# Mutations in a nanobody designed against the ribonuclease VapC

Target, bacterial ribonuclease VapC: MLVDTDILIDYLRGNSHAVHYLETNVNLISISSVTVAELFQGVREGEERTRLSTTLSAFTVLPLTEEIAQTAGLYRRDFRSSIGCGLADCMIAATASHHNLELVTLNAKHFGMLPNVTIPYSKG

Starting nanobody (VHH): DVQLVESGGGVVQPGGSLRLSCVASGYTGSAFLMGWYRQAPGKEREKVAHIFRLGGIEYADSAKGRFTISRDESKNTVYLQMNSLRPEDTAAYYCRALYIELSKDYWGQGTLVTVSS

This is the structural model for those sequences.
Amino acid sequence: MLVDTDILIDYLRGNSHAVHYLETNVNLISISSVTVAELFQGVREGEERTRLSTTLSAFTVLPLTEEIAQTAGLYRRDFRSSIGCGLADCMIAATASHHNLELVTLNAKHFGMLPNVTIPYSKG
Amino acid sequence: DVQLVESGGGVVQPGGSLRLSCVASGYTGSAFLMGWYRQAPGKEREKVAHIFRLGGIEYADSAKGRFTISRDESKNTVYLQMNSLRPEDTAAYYCRALYIELSKDYWGQGTLVTVSS
Repeated sequence: MLVDTDILIDYLRGNSHAVHYLETNVNLISISSVTVAELFQGVREGEERTRLSTTLSAFTVLPLTEEIAQTAGLYRRDFRSSIGCGLADCMIAATASHHNLELVTLNAKHFGMLPNVTIPYSKG
Repeated sequence: DVQLVESGGGVVQPGGSLRLSCVASGYTGSAFLMGWYRQAPGKEREKVAHIFRLGGIEYADSAKGRFTISRDESKNTVYLQMNSLRPEDTAAYYCRALYIELSKDYWGQGTLVTVSS
């Protein structure tokens, strides 16, 4: 499965639903390189950065290849008006499509172009 | 400081079994993740299995159906039961423990597994 950025943010904040979902999962947990960038853009230097790096080392990071980037651009072109997905969401969607992975996210409305999307818990 | 001590490696014939053990000491908290990696001569180290502290499990494709990872929190120990061993399983096997609360990733010294007739 490919795990979206919002779930990892919840995990890093200690959200009990995110912790339970990720720490009991029986499937390979992958994340996009775009998610790595989104998490690091807000990190404070020092202990916070080290903790983020350590946490992410538990997961498989999938690269943003030229082929995935092309697909993401076409998703943005074709679905921006109907779904309202940003380019980052399109890159995550294209990564899931390229690897034939279930996408796990709290924000499924931005991923209507994908056939296999799961919302693991509600934001409450 | 956390120390990981592996045991259970050895020489076995093809089709045989081994059980690897790894004991973590030096910290009272639970590792977020424990796991086994292996490195054959001339190859890069690769994941064999991970077990998360709430029981989630990941296997490499090469390990599925033959290897079983388990964890005993009361003993701070992770195990790898290896069945139906093949010559291509020959490698040094390394224990890993990742502690988010310490922001640290620890590795054992490795235990050698040799599968040959």

The site spanned two helical stretches of the target, one around Glu23 and one running from Glu47 to Ala58, along with the loop and strand from Asn25 to Ile29. The nanobody's CDR2 lay along the Glu23 helix and the following loop, CDR3 met the second helix, and CDR1 reached target Tyr11, Glu23 and Ala58. Residues are numbered sequentially along each chain, without an antibody numbering scheme.

All structures, and all reported gains, losses and neutral effects, were computational estimates, not measurements. Each mutant was made from the running best, initially the starting design, and compared with it. All mutations were in the nanobody.

Mutant 1. With Arg53Thr, predicted binding fell sharply. Arg53 in CDR2 had rested against target Glu23 and formed a salt bridge with it, whereas the mutant could not be placed reliably on the target. Threonine is short and uncharged, so loss of the ion pair was a likely cause.

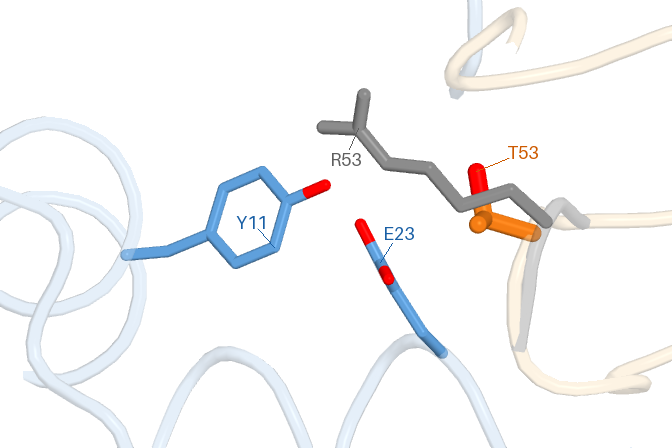
Arg53Thr near target Tyr11 and Glu23, with the old side chain in gray, the new one in orange and target residues in blue. These views use one predicted model apiece and draw its polar contacts as dashes; only those that persist from model to model count as bonds in the text.

Mutant 2. Following Gly56Tyr + Ser103Leu, the target was predicted to be bound far more weakly than by the running best. Gly56 in CDR2 had made a main-chain hydrogen bond with target Glu23. Ser103 in CDR3 had contacted target Thr50 and Arg51, with a backbone hydrogen bond to Thr54. Both small residues became much bulkier, and no dependable complex emerged to show which mattered.

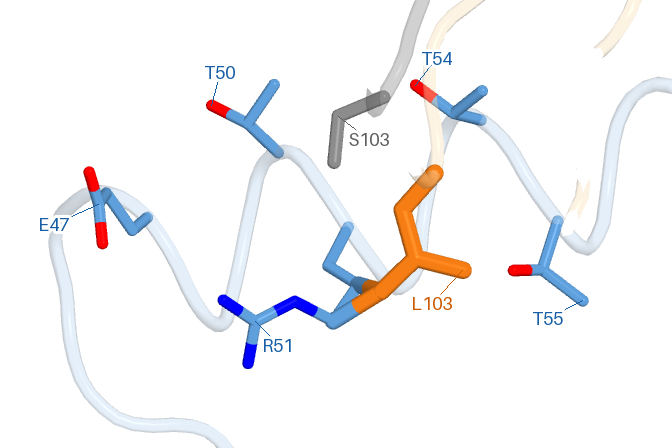
Ser103Leu beside target Glu47, Thr50, Arg51, Thr54 and Thr55.

Mutant 3. In the model, Phe32Leu + Leu98Arg greatly weakened the interface. Phe32 in CDR1 had touched target Tyr11, Glu23 and Ala58, and Leu98 in CDR3 had lain against target Thr54, Ser57 and Ala58. The mutant's position was uncertain. Arginine may have been ill suited to that uncharged patch, but the two effects could not be separated here.

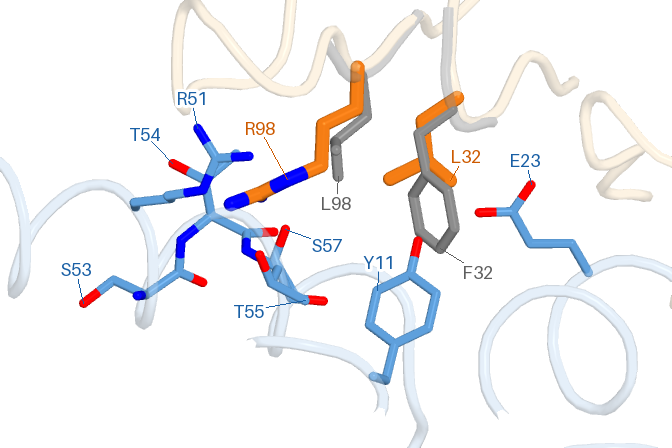
Phe32Leu + Leu98Arg laid onto the earlier design's pose, with target Tyr11, Glu23, Thr54 and Ser57 among the residues drawn.

Mutant 4. For Phe52Val + Ile100Ser, computed binding deteriorated severely. Phe52 in CDR2 had leaned on target Glu23, and Ile100 in CDR3 on target Tyr11, Arg51 and Thr55. No reliable arrangement was found for the mutant. Both mutations removed nonpolar surface, so either might have left the interface poorly filled.

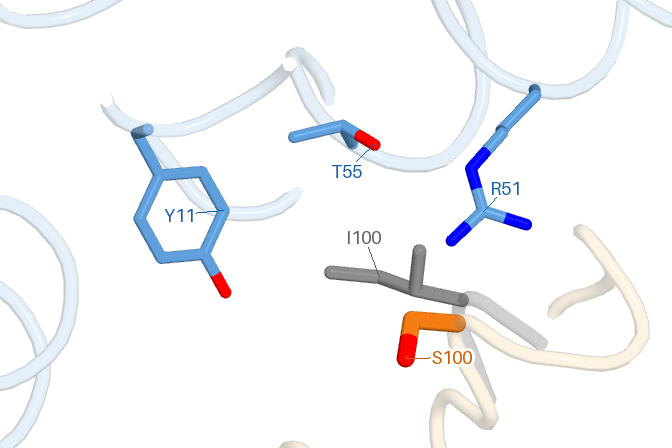
Ile100Ser laid onto the earlier design's pose, near target Tyr11, Arg51 and Thr55.

Mutant 5. Following Glu58Tyr + Leu98Ile, the complex was predicted to be more stable. In CDR2, Tyr58 kept the contact with target Leu28 but gave up the glutamate's hydrogen bond to the backbone of target Ile29, which nanobody Phe52 now touched. Ile98 retained target Ala58 while losing Thr54 and Ser57. An aromatic ring plausibly suited the leucine better than a carboxylate did, although neither mutation was tested alone. Both were carried forward.

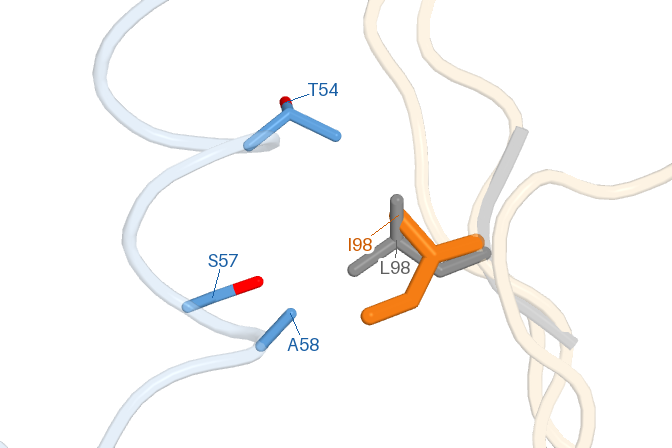
Leu98Ile facing target Thr54, Ser57 and Ala58.

Mutant 6. With Gly56Pro + Arg96Lys, predicted binding dropped steeply, and the complex could not be modelled with confidence. Gly56 had been hydrogen-bonded to the main chain of target Glu23, and Arg96 in CDR3 to target Ser57. Proline lacks an amide hydrogen and restricts the backbone, while lysine keeps arginine's charge with less reach and fewer hydrogen-bonding options. Either could have been responsible.

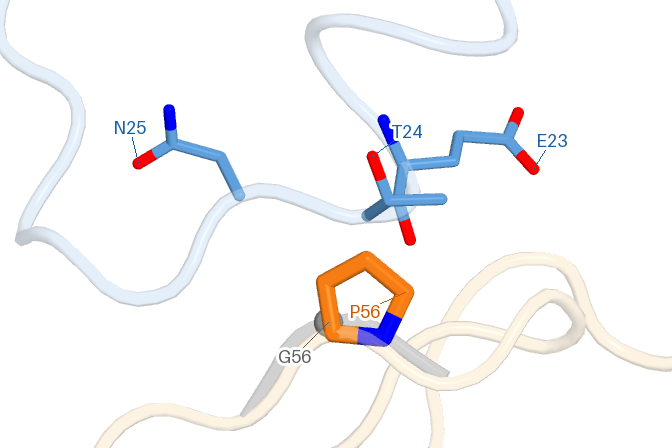
Gly56Pro laid onto the earlier design's pose, beside target Glu23, Thr24 and Asn25.

Mutant 7. After Tyr58Lys + Ile100Arg, the target was expected to be held far less well than by the running best. Tyr58 had covered target Leu28, and Ile100 had met target Tyr11, Arg51 and Thr55. The mutant had no trustworthy placement. Two largely nonpolar side chains had become positively charged, one next to the target's own Arg51, so poorer packing and repulsion were both possible.

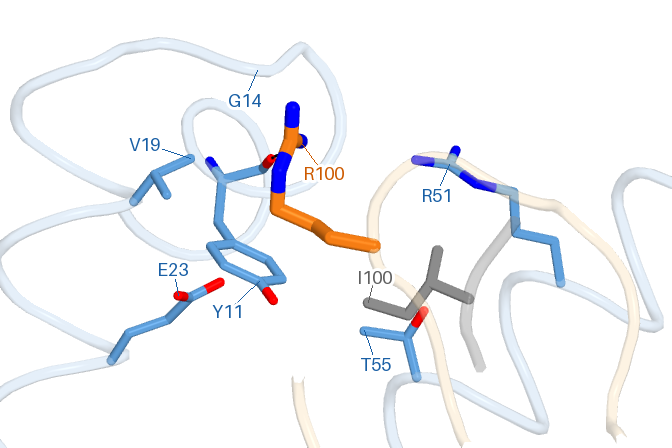
Ile100Arg with target Tyr11, Glu23, Arg51 and Thr55 among the surrounding residues.

Mutant 8. Modelling indicated that Arg53Val + Gly56Asp weakened the interface greatly. Both original residues had engaged target Glu23, Arg53 by a salt bridge and Gly56 through the main chain, and the mutant's binding mode was unresolved. Valine could not form the ion pair, echoing mutant 1, and aspartate may have added repulsion near the glutamate.

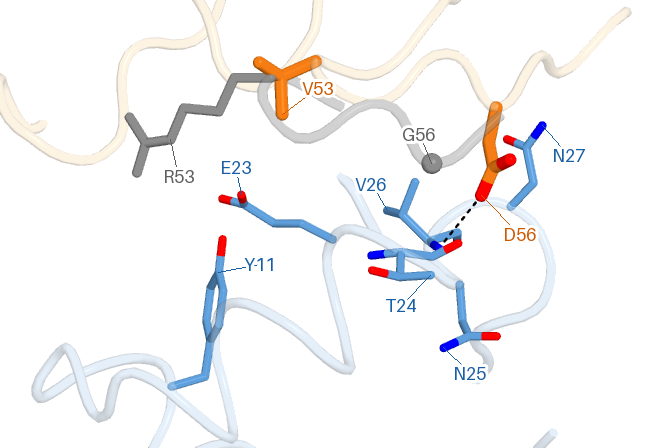
Arg53Val + Gly56Asp near target Tyr11 and the segment from Glu23 to Asn27.

Mutant 9. For Ser103Leu alone, computed binding held about steady. Leucine preserved the contacts with target Thr50 and Arg51 and the backbone hydrogen bond to Thr54, and it also reached target Glu47. The added contact brought no clear benefit, so serine was retained. This tolerance pointed to Gly56Tyr as the likelier problem in mutant 2, although the background differed.

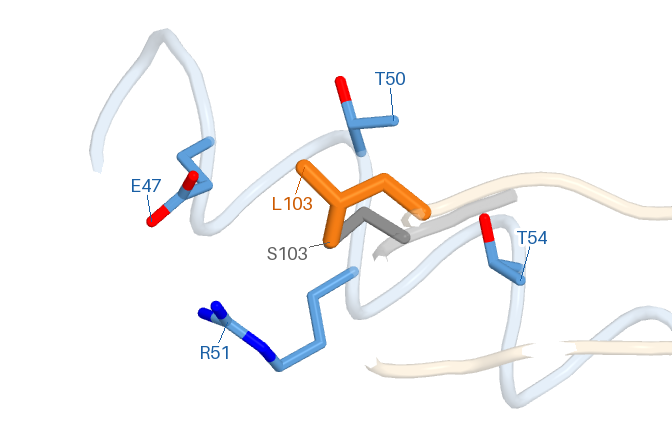
Ser103Leu alongside target Glu47, Thr50, Arg51 and Thr54.

Mutant 10. Following Phe32Leu alone, the modelled complex was more stable. Leucine stayed against target Glu23 but no longer reached Tyr11 or Ala58, while nanobody Ile100 gained contact with target Thr54. The smaller side chain may have let CDR3 settle differently against its helix. The result also cast suspicion on Leu98Arg in mutant 3. Leu32 joined the running best.

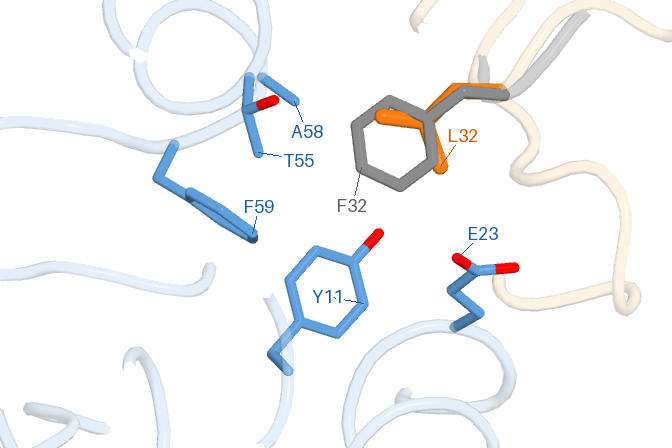
Phe32Leu among target Tyr11, Glu23, Thr55, Ala58 and Phe59.

Mutant 11. With Leu54Phe, predicted binding went down by a large margin. At this CDR2 position phenylalanine touched target Val19 and Glu23, just as leucine had, but neighboring nanobody Arg53 lost its packing against Glu23. The rigid ring may have disturbed the fit around that glutamate, although the contact changes were modest for so large an effect.

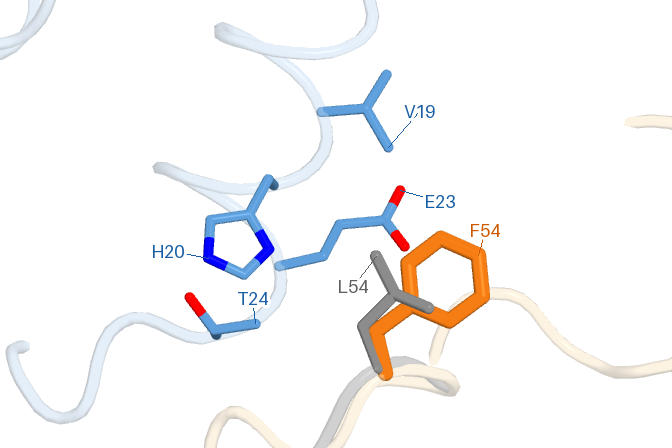
Leu54Phe next to target Val19, His20, Glu23 and Thr24.

Mutant 12. Following Tyr58Arg + Glu101Tyr, the target was predicted to be bound much more poorly than by the running best. Tyr58 had rested on target Leu28, while Glu101 in CDR3 had only grazed target Arg51. The mutant could not be positioned with any certainty. A charge opposite Leu28 was again a candidate cause, as was the loss of a negative charge near Arg51.

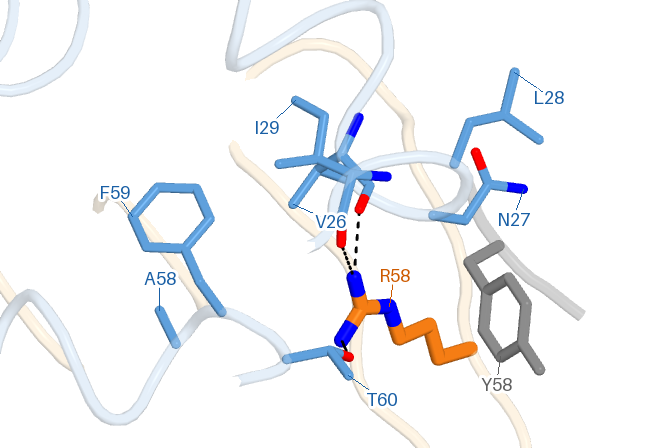
Tyr58Arg with target Val26, Asn27, Leu28, Ile29 and Phe59 among the residues shown.

Mutant 13. According to the model, Gly55Asn + Asp105Gln strengthened the interface. By this stage Gly55 in CDR2 only brushed target Glu23, and asparagine did the same. In CDR3, Gln105 kept the aspartate's marginal contact with target Thr54 and added an equally faint one with Ser57. These peripheral contacts did not explain the gain, and neither mutation could be credited alone. Both were kept.

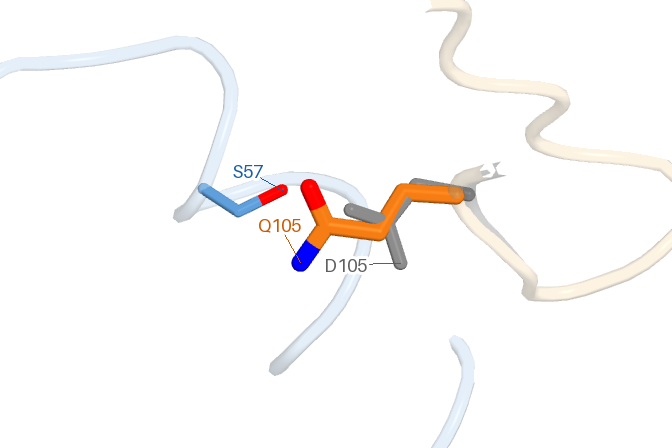
Asp105Gln near target Ser57.

Mutant 14. For Tyr58Asp, computed binding deteriorated markedly. Aspartate still touched target Leu28, but nanobody Phe52 exchanged its contact with target Ile29 for one with Phe59. A short, charged side chain probably covered the leucine poorly, and the shift at Phe52 suggested that the effect spread along CDR2.

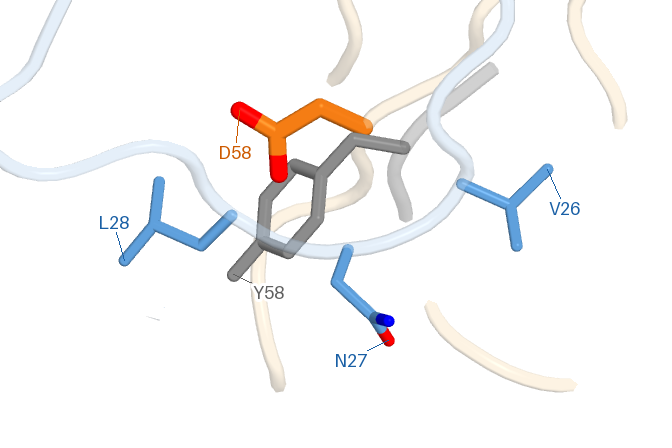
Tyr58Asp opposite target Val26, Asn27 and Leu28.

Mutant 15. Following Gly56Asn + Ile100Leu, the predicted complex was far less stable. Asn56 kept the main-chain bond with target Glu23, added hydrogen bonds to the backbone of target Leu22 and Val26, and pressed against target Glu23, Thr24 and Val26. Nanobody Leu54 moved from target Val19 to Thr24. Leu100 retained target Thr55 but lost Arg51 and Thr54. The new hydrogen bonds may have been outweighed by displacement of CDR2, looser CDR3 packing, or both.

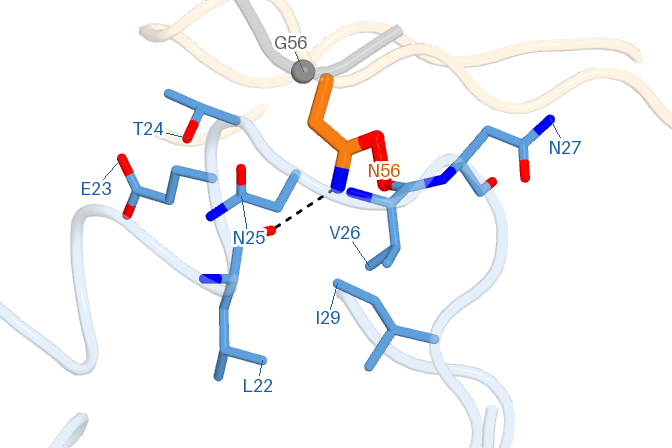
Gly56Asn beside the target segment from Leu22 to Asn27, with Ile29 also drawn.

Mutant 16. With Tyr58Met, predicted binding went down. Methionine maintained the contact with target Leu28, so the contacts alone did not account for the loss. The penalty was smaller than with aspartate, consistent with a preference for nonpolar surface here, best supplied by a broad, rigid ring.

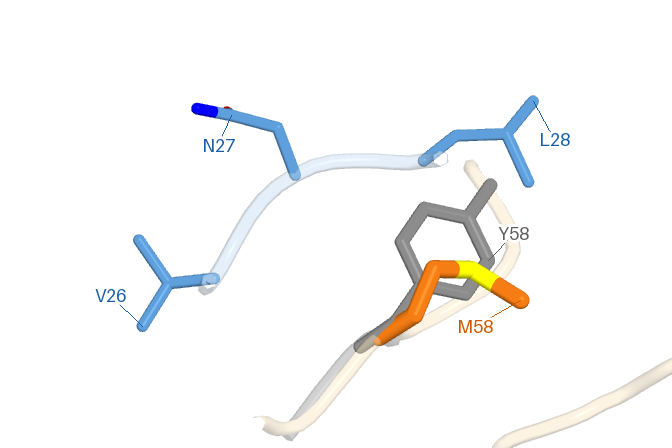
Tyr58Met facing target Val26, Asn27 and Leu28.

Mutant 17. After Leu32Phe + Ser103Leu, the target was expected to be bound less well than by the running best. Phe32 regained target Tyr11 and Ala58, while nanobody Ile100 lost target Thr54, reversing the changes in mutant 10. Leu103 kept target Arg51 and the backbone bond to Thr54, but lost Thr50 and replaced the serine's hydrogen bond to target Glu47 with simple packing. The earlier single mutants made Phe32 the likelier cause, though the lost hydrogen bond may have contributed.

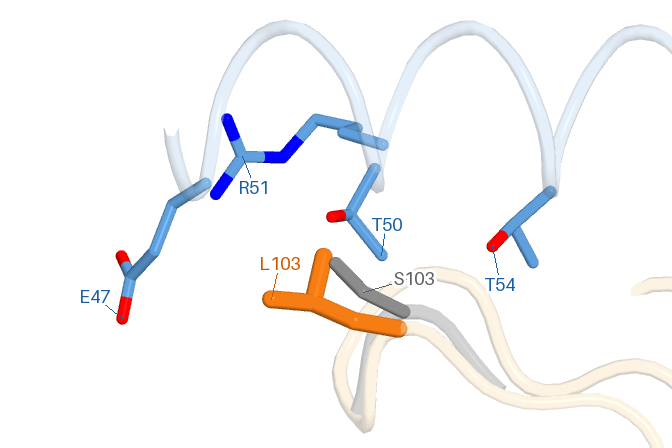
Ser103Leu with neighboring target residues Glu47, Thr50, Arg51 and Thr54.

The best design overall was mutant 13, which carried Phe32Leu + Gly55Asn + Glu58Tyr + Leu98Ile + Asp105Gln. Its interface was modelled with confidence, and its predicted binding was far better than that of the starting design.

Final nanobody: DVQLVESGGGVVQPGGSLRLSCVASGYTGSALLMGWYRQAPGKEREKVAHIFRLNGIYYADSAKGRFTISRDESKNTVYLQMNSLRPEDTAAYYCRAIYIELSKQYWGQGTLVTVSS

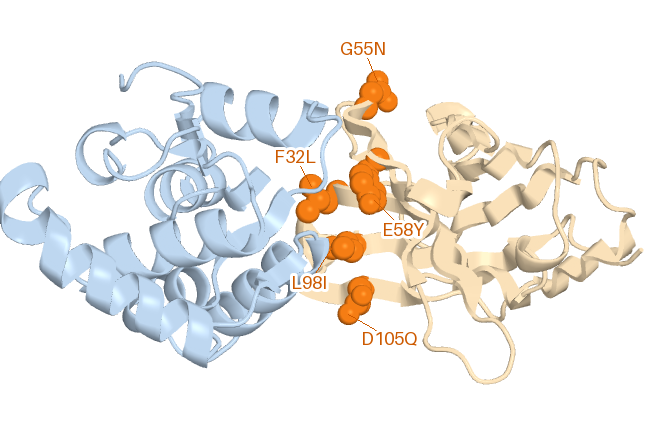
The whole final complex, with the target in pale blue, the nanobody in pale orange and the side chains that differ from the start as orange spheres.

Around target Glu23, the predictions favored a closely fitted CDR2, with Arg53 supplying a salt bridge, Gly56 a main-chain hydrogen bond, and Phe52 and Leu54 the nonpolar packing. Opposite target Leu28, they favored an aromatic tyrosine at position 58. In CDR1, they preferred leucine to phenylalanine at position 32, even though it touched fewer target residues.

Along the target's second helix, the favored design used Ile98 against Ala58, Ile100 against Arg51, Thr54 and Thr55, and Arg96 to hydrogen-bond with Ser57. Nanobody position 103 bonded through its backbone and accepted leucine in one background, while the peripheral positions 55 and 105 accommodated neutral amides.

The clearest changes to avoid, from single mutants, were replacing Arg53 with a short neutral residue, enlarging Leu54 to phenylalanine, and exchanging Tyr58 for aspartate or, less severely, methionine. Replacing Gly56, Ile100, Phe52 or Arg96, or placing a positive charge at 58 or 98, was also disfavored, but only in paired mutants, so those cautions were less certain.